A nanobody against a Ruegeria STAS domain, mutation by mutation

The surface this nanobody covered on its target, a STAS domain-containing protein from Ruegeria, was mostly helical, with short stretches of loop at the edges. It mixed hydrophobic side chains with small serines and positively charged arginines. All structures and outcomes here are computed predictions, with no measured affinities behind them.

Target sequence: MEINVIQHDGYAQLVVTGRIDSSTAPQFEGALIGQLDGATTSTLVDMTAVDFVSSAGLRVFLMGAKKVKGTAAQMILCAMNDNIRNVFKMSGFDRILSIADSLEDGVGQVSS

Starting nanobody: EVQLVESGGGLVQAGGSLRLSCVASGIITNENLMAWYRQPPGNERDWVATILAEFLFYADSVKGRFTVSRDNAKNTLYLQMNSLEPEDTATYYCWDNDRNIWGQGTLVTVSS

In silico complex, binder last:
């Protein structure tokens, strides 16, 4: 799993590549929570190249959502493939997380 | 192969309470994402509640009335349903995300 952070005017883009599973979730947690902690701008989690998300990975997204709750900053997930999108739907996560269909839509939501 | 078996359904008057159980034939840990769904007669299956580690979250229609919990020593997921309404009438299913398996369901009927 690789994680690259791209800083833009007004938001950060986390580009995640590969699998978010039990062995990689700690690395993902460090990167995501580190970016969200004390953040004054929104974070876009770019999932274009994510192949798999386990329950360990899903837990990290819940931690991220909790971190931004009640702040001006947002955490928006985008560009999930169909399999991952279905897991989020089945888990009820689409009811509690901000999800955009594409990278372009996600950028639109985090830009002021 | 792991199986899920729901029980505890039945007929109850409006305002009453029921506790549903979902027993897994395999090991359940806090790292397992599990959920309750319900299917009202003639309708699609609706998400009710999810449990993952310390995180519990609920559909708006049941929030404050239903509580999901888990006893890992007994490999059992619970749904405590209080202040039941006729609209809660449905077949209730438990779901294990990691194994992608469903139980056979338990019928709850709430009479006015």

Numbering runs sequentially along each chain, with no antibody scheme, and every mutation is in the nanobody. In the starting model, CDR2 lay across target L58, R59, L62 and F93, while CDR3 hydrogen bonded to target S55. The nanobody's Y37, W95 and W102 gathered around target M90. The starting design served as the running best until something beat it.

1. F55Y+W95L underperformed the starting design in silico by a wide margin. F55 in CDR2 had rested against target R59, L62 and M63, and W95 in CDR3 against target M90. The mutant could not be placed reliably on the target, so there were no new contacts to read. Tyrosine adds a hydroxyl to a ring in largely greasy surroundings, and leucine offers methionine much less surface than tryptophan does. Either could have hurt, and the pair was dropped.

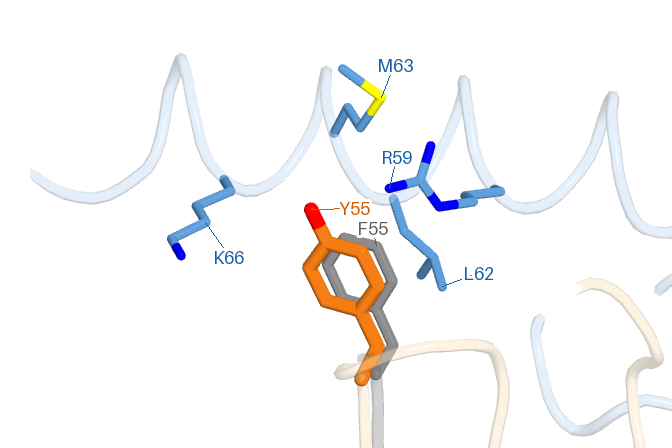
F55Y near target R59, L62, M63 and K66, with the old side chain in gray, the new one in orange and target residues in blue. Dashes in these pictures mark polar contacts in a single prediction; the text follows the consensus of the predictions, so the two can differ.

2. L52G also underperformed in silico, and was discarded. The CDR2 leucine had covered target L58 and R59, whereas glycine only grazed target S55. Nanobody L33 shifted from target F93 to L58, E54 lost its salt bridge to target R59, and F55 left target M63. New contacts from D46 to target R95 and from T50 to target S91 did not make up for this. Removing the side chain probably left a hollow and loosened the loop.

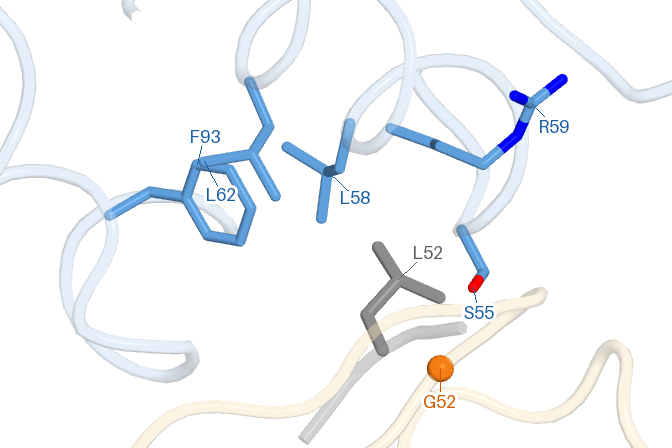
L52G with target S55, L58, R59, L62 and F93.

3. With F55L+W95M, the design fell far below the running best in silico. Again the model gave no trustworthy pose to replace the contacts with target R59, L62, M63 and M90. Both replacements were hydrophobic, so greasiness alone seemed insufficient at one or both sites. Both paired trials had removed W95, which made it a suspect, but both had also changed F55. The original aromatics stayed.

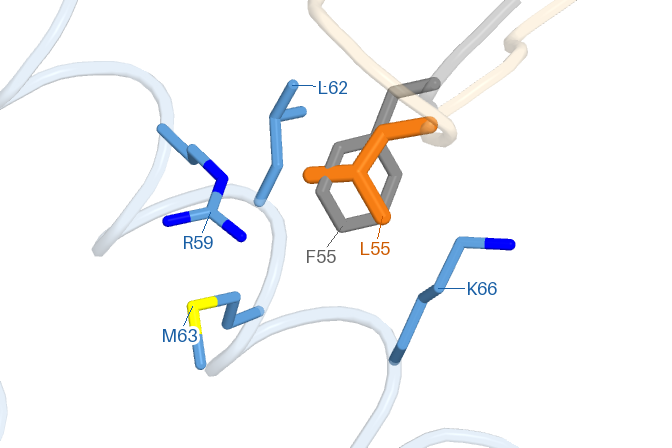
F55L with target R59, L62, M63 and K66.

4. A53D came out level with the running best in silico. The CDR2 alanine had hardly reached target R59, while aspartate lay against it and formed a salt bridge. The charges matched, but nanobody E54 already paired with that arginine, and an exposed salt bridge often gains little more than it costs in lost hydration. The mutation was not adopted here.

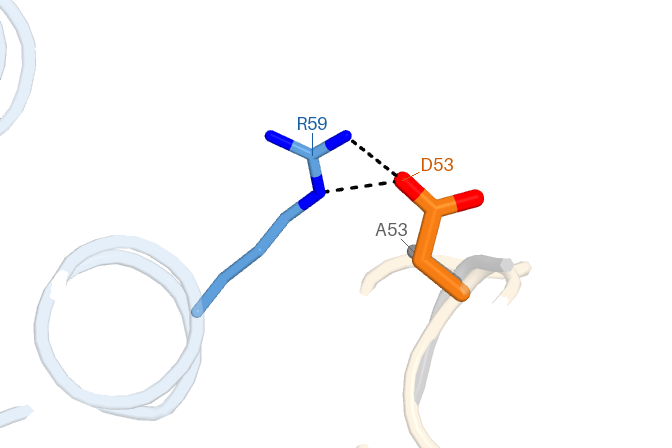
A53D beside target R59.

5. F57L outperformed the starting design in silico and became the running best. The CDR2 phenylalanine had touched target L62, G92, F93 and I96, and leucine kept only F93 and I96. Meanwhile framework W47 gained packing against target S91 and a hydrogen bond to its backbone. The smaller side chain may have let the neighboring framework settle closer while still covering the hydrophobic patch.

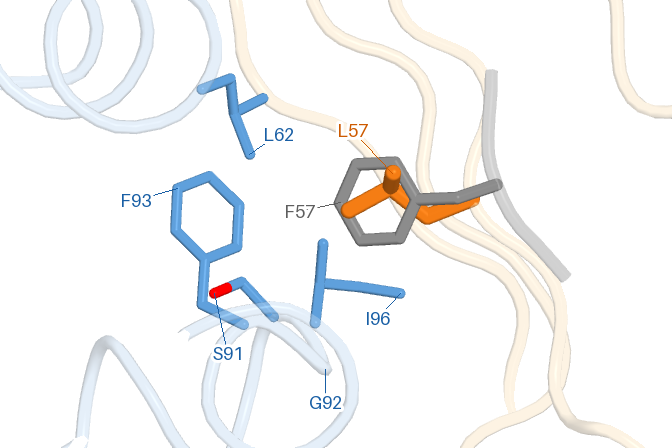
F57L among target L62, S91, G92, F93 and I96.

6. T50D was left behind after underperforming the running best in silico. T50 in CDR2 had hydrogen bonded to the backbone of target S91, but aspartate made only glancing contact with S91 and F93. A carboxylate cannot donate a hydrogen bond as a hydroxyl can, and it was probably costly to bury beside a phenyl ring. Polar contacts gained elsewhere, from nanobody Y37 to the target K89 backbone, D46 to R95 and D98 to the S55 backbone, did not rescue it.

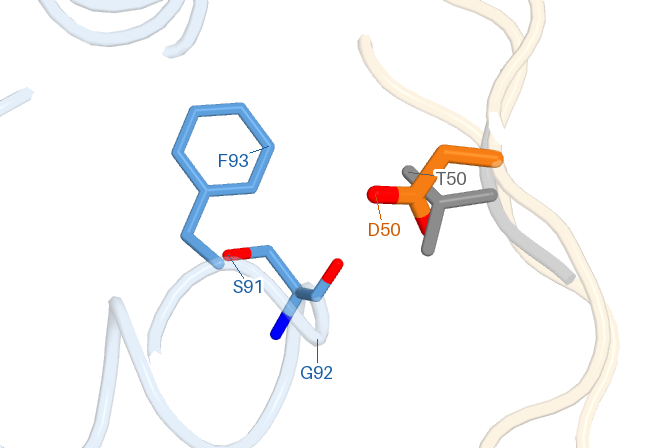
T50D with target S91, G92 and F93.

7. N97L outperformed the running best in silico and was carried forward with F57L. The CDR3 asparagine had hydrogen bonded to target S55, and leucine traded that bond for packing against the same residue. Next door, nanobody D98 drew up against S55 and gained a hydrogen bond to its backbone, although W47 lost its bond to target S91. A plausible reading was that leucine filled the space better, leaving D98 to meet the serine's polar needs.

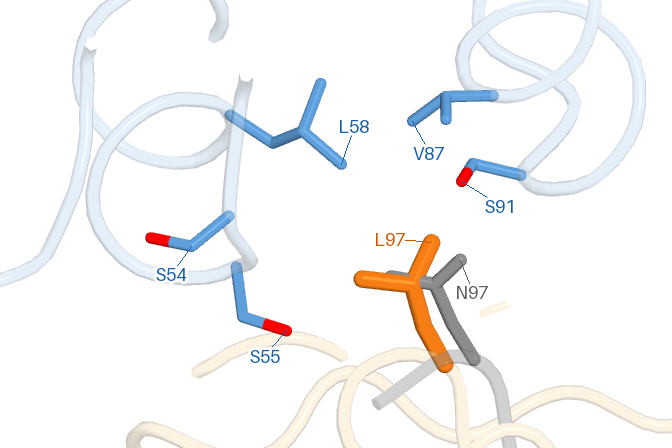
N97L with target S54, S55, L58, V87 and S91.

8. N30D made no appreciable difference in silico. Neither asparagine nor aspartate at this CDR1 position held a lasting contact with the target, so the added charge had no evident partner. N30 was retained.

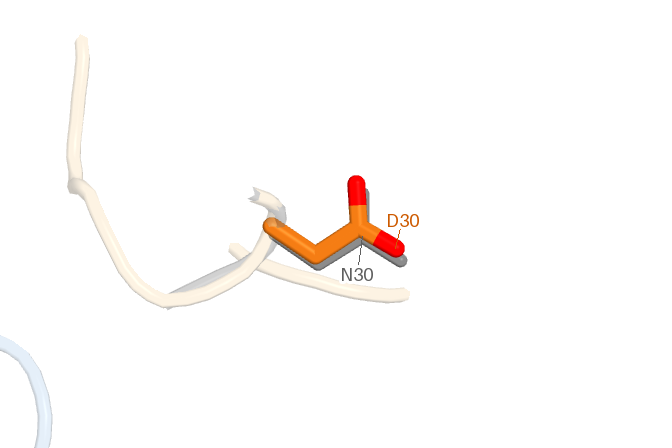
N30D, with no target residue close enough to be drawn.

9. The pair E31D+L97N underperformed the running best in silico and was set aside. E31 in CDR1 had only brushed target S55, while D31 formed a salt bridge with target R59. Position 97 went from packing against target S55 back to hydrogen bonding with it. Since this undid the helpful mutation of trial 7, the return to asparagine was the likelier cause.

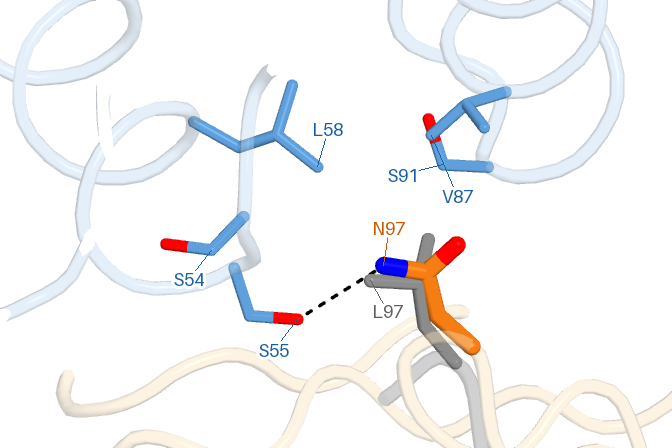
L97N with target S54, S55, L58, V87 and S91.

10. In silico, L97I underperformed the running best, so leucine stayed. Isoleucine leaned toward target S91 instead of S55. Nanobody D98 lost its packing against S55 and its bond to that residue's backbone, and a hydrogen bond from the nanobody's L33 backbone to S55 also disappeared. The two isomers are similarly hydrophobic, so shape was the probable explanation: isoleucine branches right beside the backbone, which may have disturbed the fit around S55.

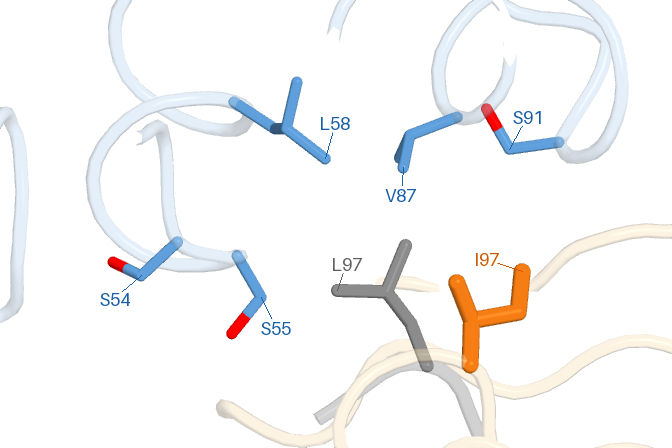
L97I with target S54, S55, L58, V87 and S91.

11. E54D tied with the running best in silico and was not kept. The CDR2 glutamate had formed a salt bridge with target R59, and the shorter aspartate found no steady partner. That the bridge could vanish without penalty suggested it had contributed little.

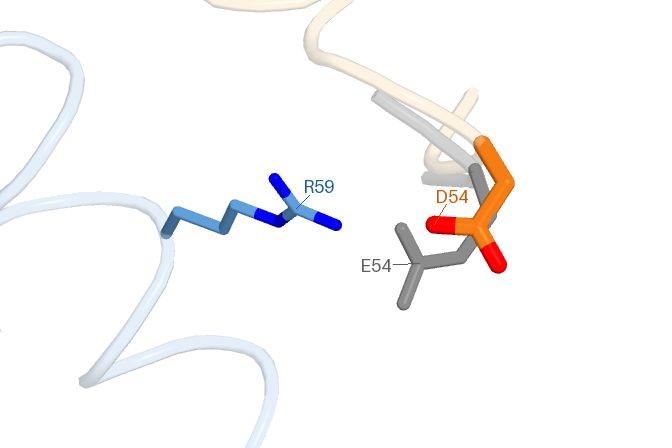
E54D near target R59.

12. Tried alone, E31D neither outperformed nor underperformed the running best in silico. As before, a faint contact with target S55 gave way to a salt bridge with target R59. This strengthened the case that L97N had caused the decline in trial 9, and showed another pairing with R59 bringing no clear benefit. E31 remained.

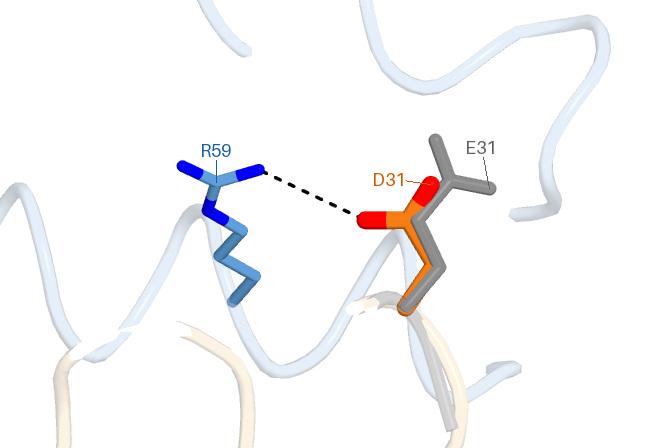
E31D near target R59.

13. L52I+L97K left the in silico standing about where it was. Isoleucine at 52 kept the contact with target R59 but lost L58, which nanobody L33 picked up. Lysine at 97 left target S55, lay along S54 and L58, and hydrogen bonded to the backbone of target V53. Its long hydrocarbon stem may have stood in for leucine while its amine reached a carbonyl. The two mutations could also have offset each other, and neither was carried forward.

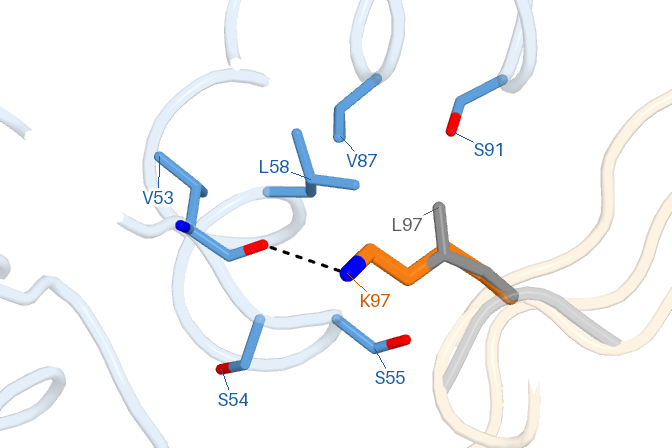
L97K with target V53, S54, S55, L58, V87 and S91.

14. A53D, now on the F57L+N97L background, again matched the running best in silico. Here the alanine already sat against target R59, and aspartate kept that contact while adding a salt bridge. As in trial 4, the extra charge pairing was not enough to displace the running best.

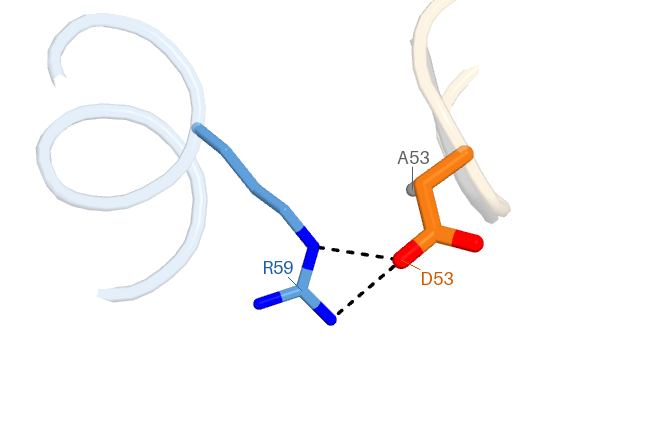
A53D beside target R59.

15. L33P underperformed in silico and was rejected. L33 in CDR1 had nestled against target S91 and F93 while its backbone hydrogen bonded to target S55. Proline merely touched S55. It has no backbone NH to donate and little reach, which could account for both losses. Nanobody D98 also lost its packing and backbone bond at S55, and A53 came away from target R59.

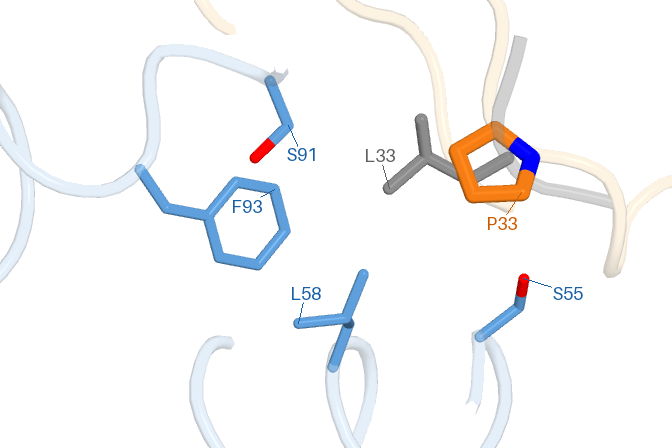
L33P with target S55, L58, S91 and F93.

16. A53D+L56T outperformed the running best in silico, and both mutations were kept. D53 replaced alanine's packing against target R59 with a salt bridge, while E54 gave up its own. Position 56 in CDR2 had no steady target contact as either leucine or threonine. Its neighbors shifted, though: F55 left target M63 for F93 and I96, and L57 moved from target F93 to G92. Since A53D alone had been neutral, L56T probably mattered, perhaps by reshaping the loop. It was never tried alone, so the gain may have needed both.

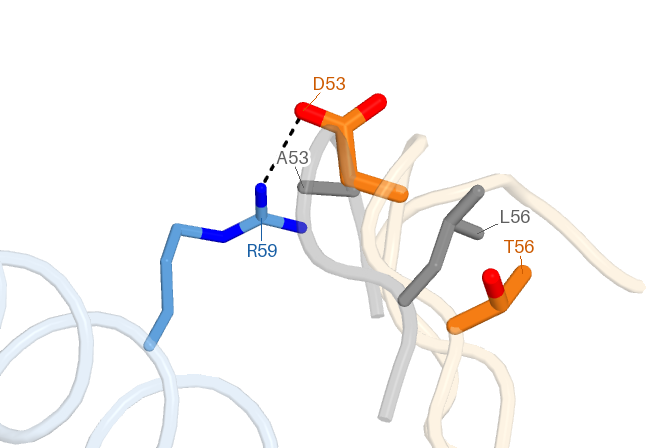
A53D+L56T with target R59.

The best design overall came from trial 16. It carried A53D+L56T+F57L+N97L, had a confidently modelled interface, and far outperformed the starting nanobody in silico.

Final nanobody: EVQLVESGGGLVQAGGSLRLSCVASGIITNENLMAWYRQPPGNERDWVATILDEFTLYADSVKGRFTVSRDNAKNTLYLQMNSLEPEDTATYYCWDLDRNIWGQGTLVTVSS

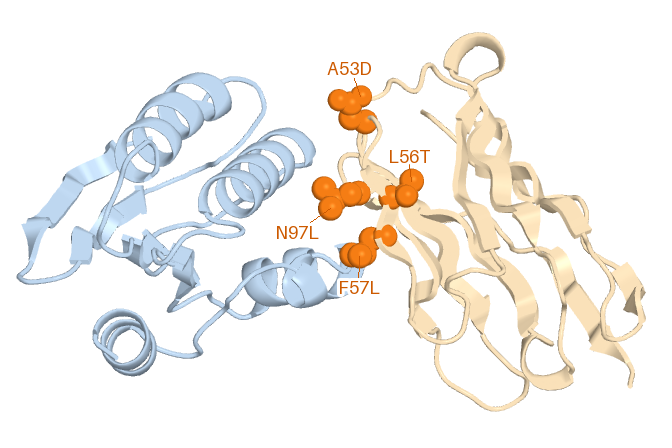
The whole final complex, with the target in pale blue, the nanobody in pale orange and the side chains that differ from the start as orange spheres.

On this target, the predictions favored well-fitted hydrophobic cover over L58, L62, F93 and I96, supplied by nanobody L33, L52, F55 and L57, with leucine preferred to phenylalanine at 57. Target M90 stayed surrounded by the aromatic Y37, W95 and W102, and W47 lay against target G92 and R95. Around target S54 and S55, the favored arrangement was leucine at 97, with hydrogen bonds from D98 and the L33 backbone. The target S91 backbone suited a small, neutral hydroxyl partner at 50.

Acidic partners for the target's arginines, finally D53 for R59 and D60 for R95, fitted the surface, but adding or removing a salt bridge to R59 changed little by itself. The predictions argued against glycine at 52, proline at 33, aspartate at 50, asparagine or isoleucine at 97, and replacing F55 and W95 together.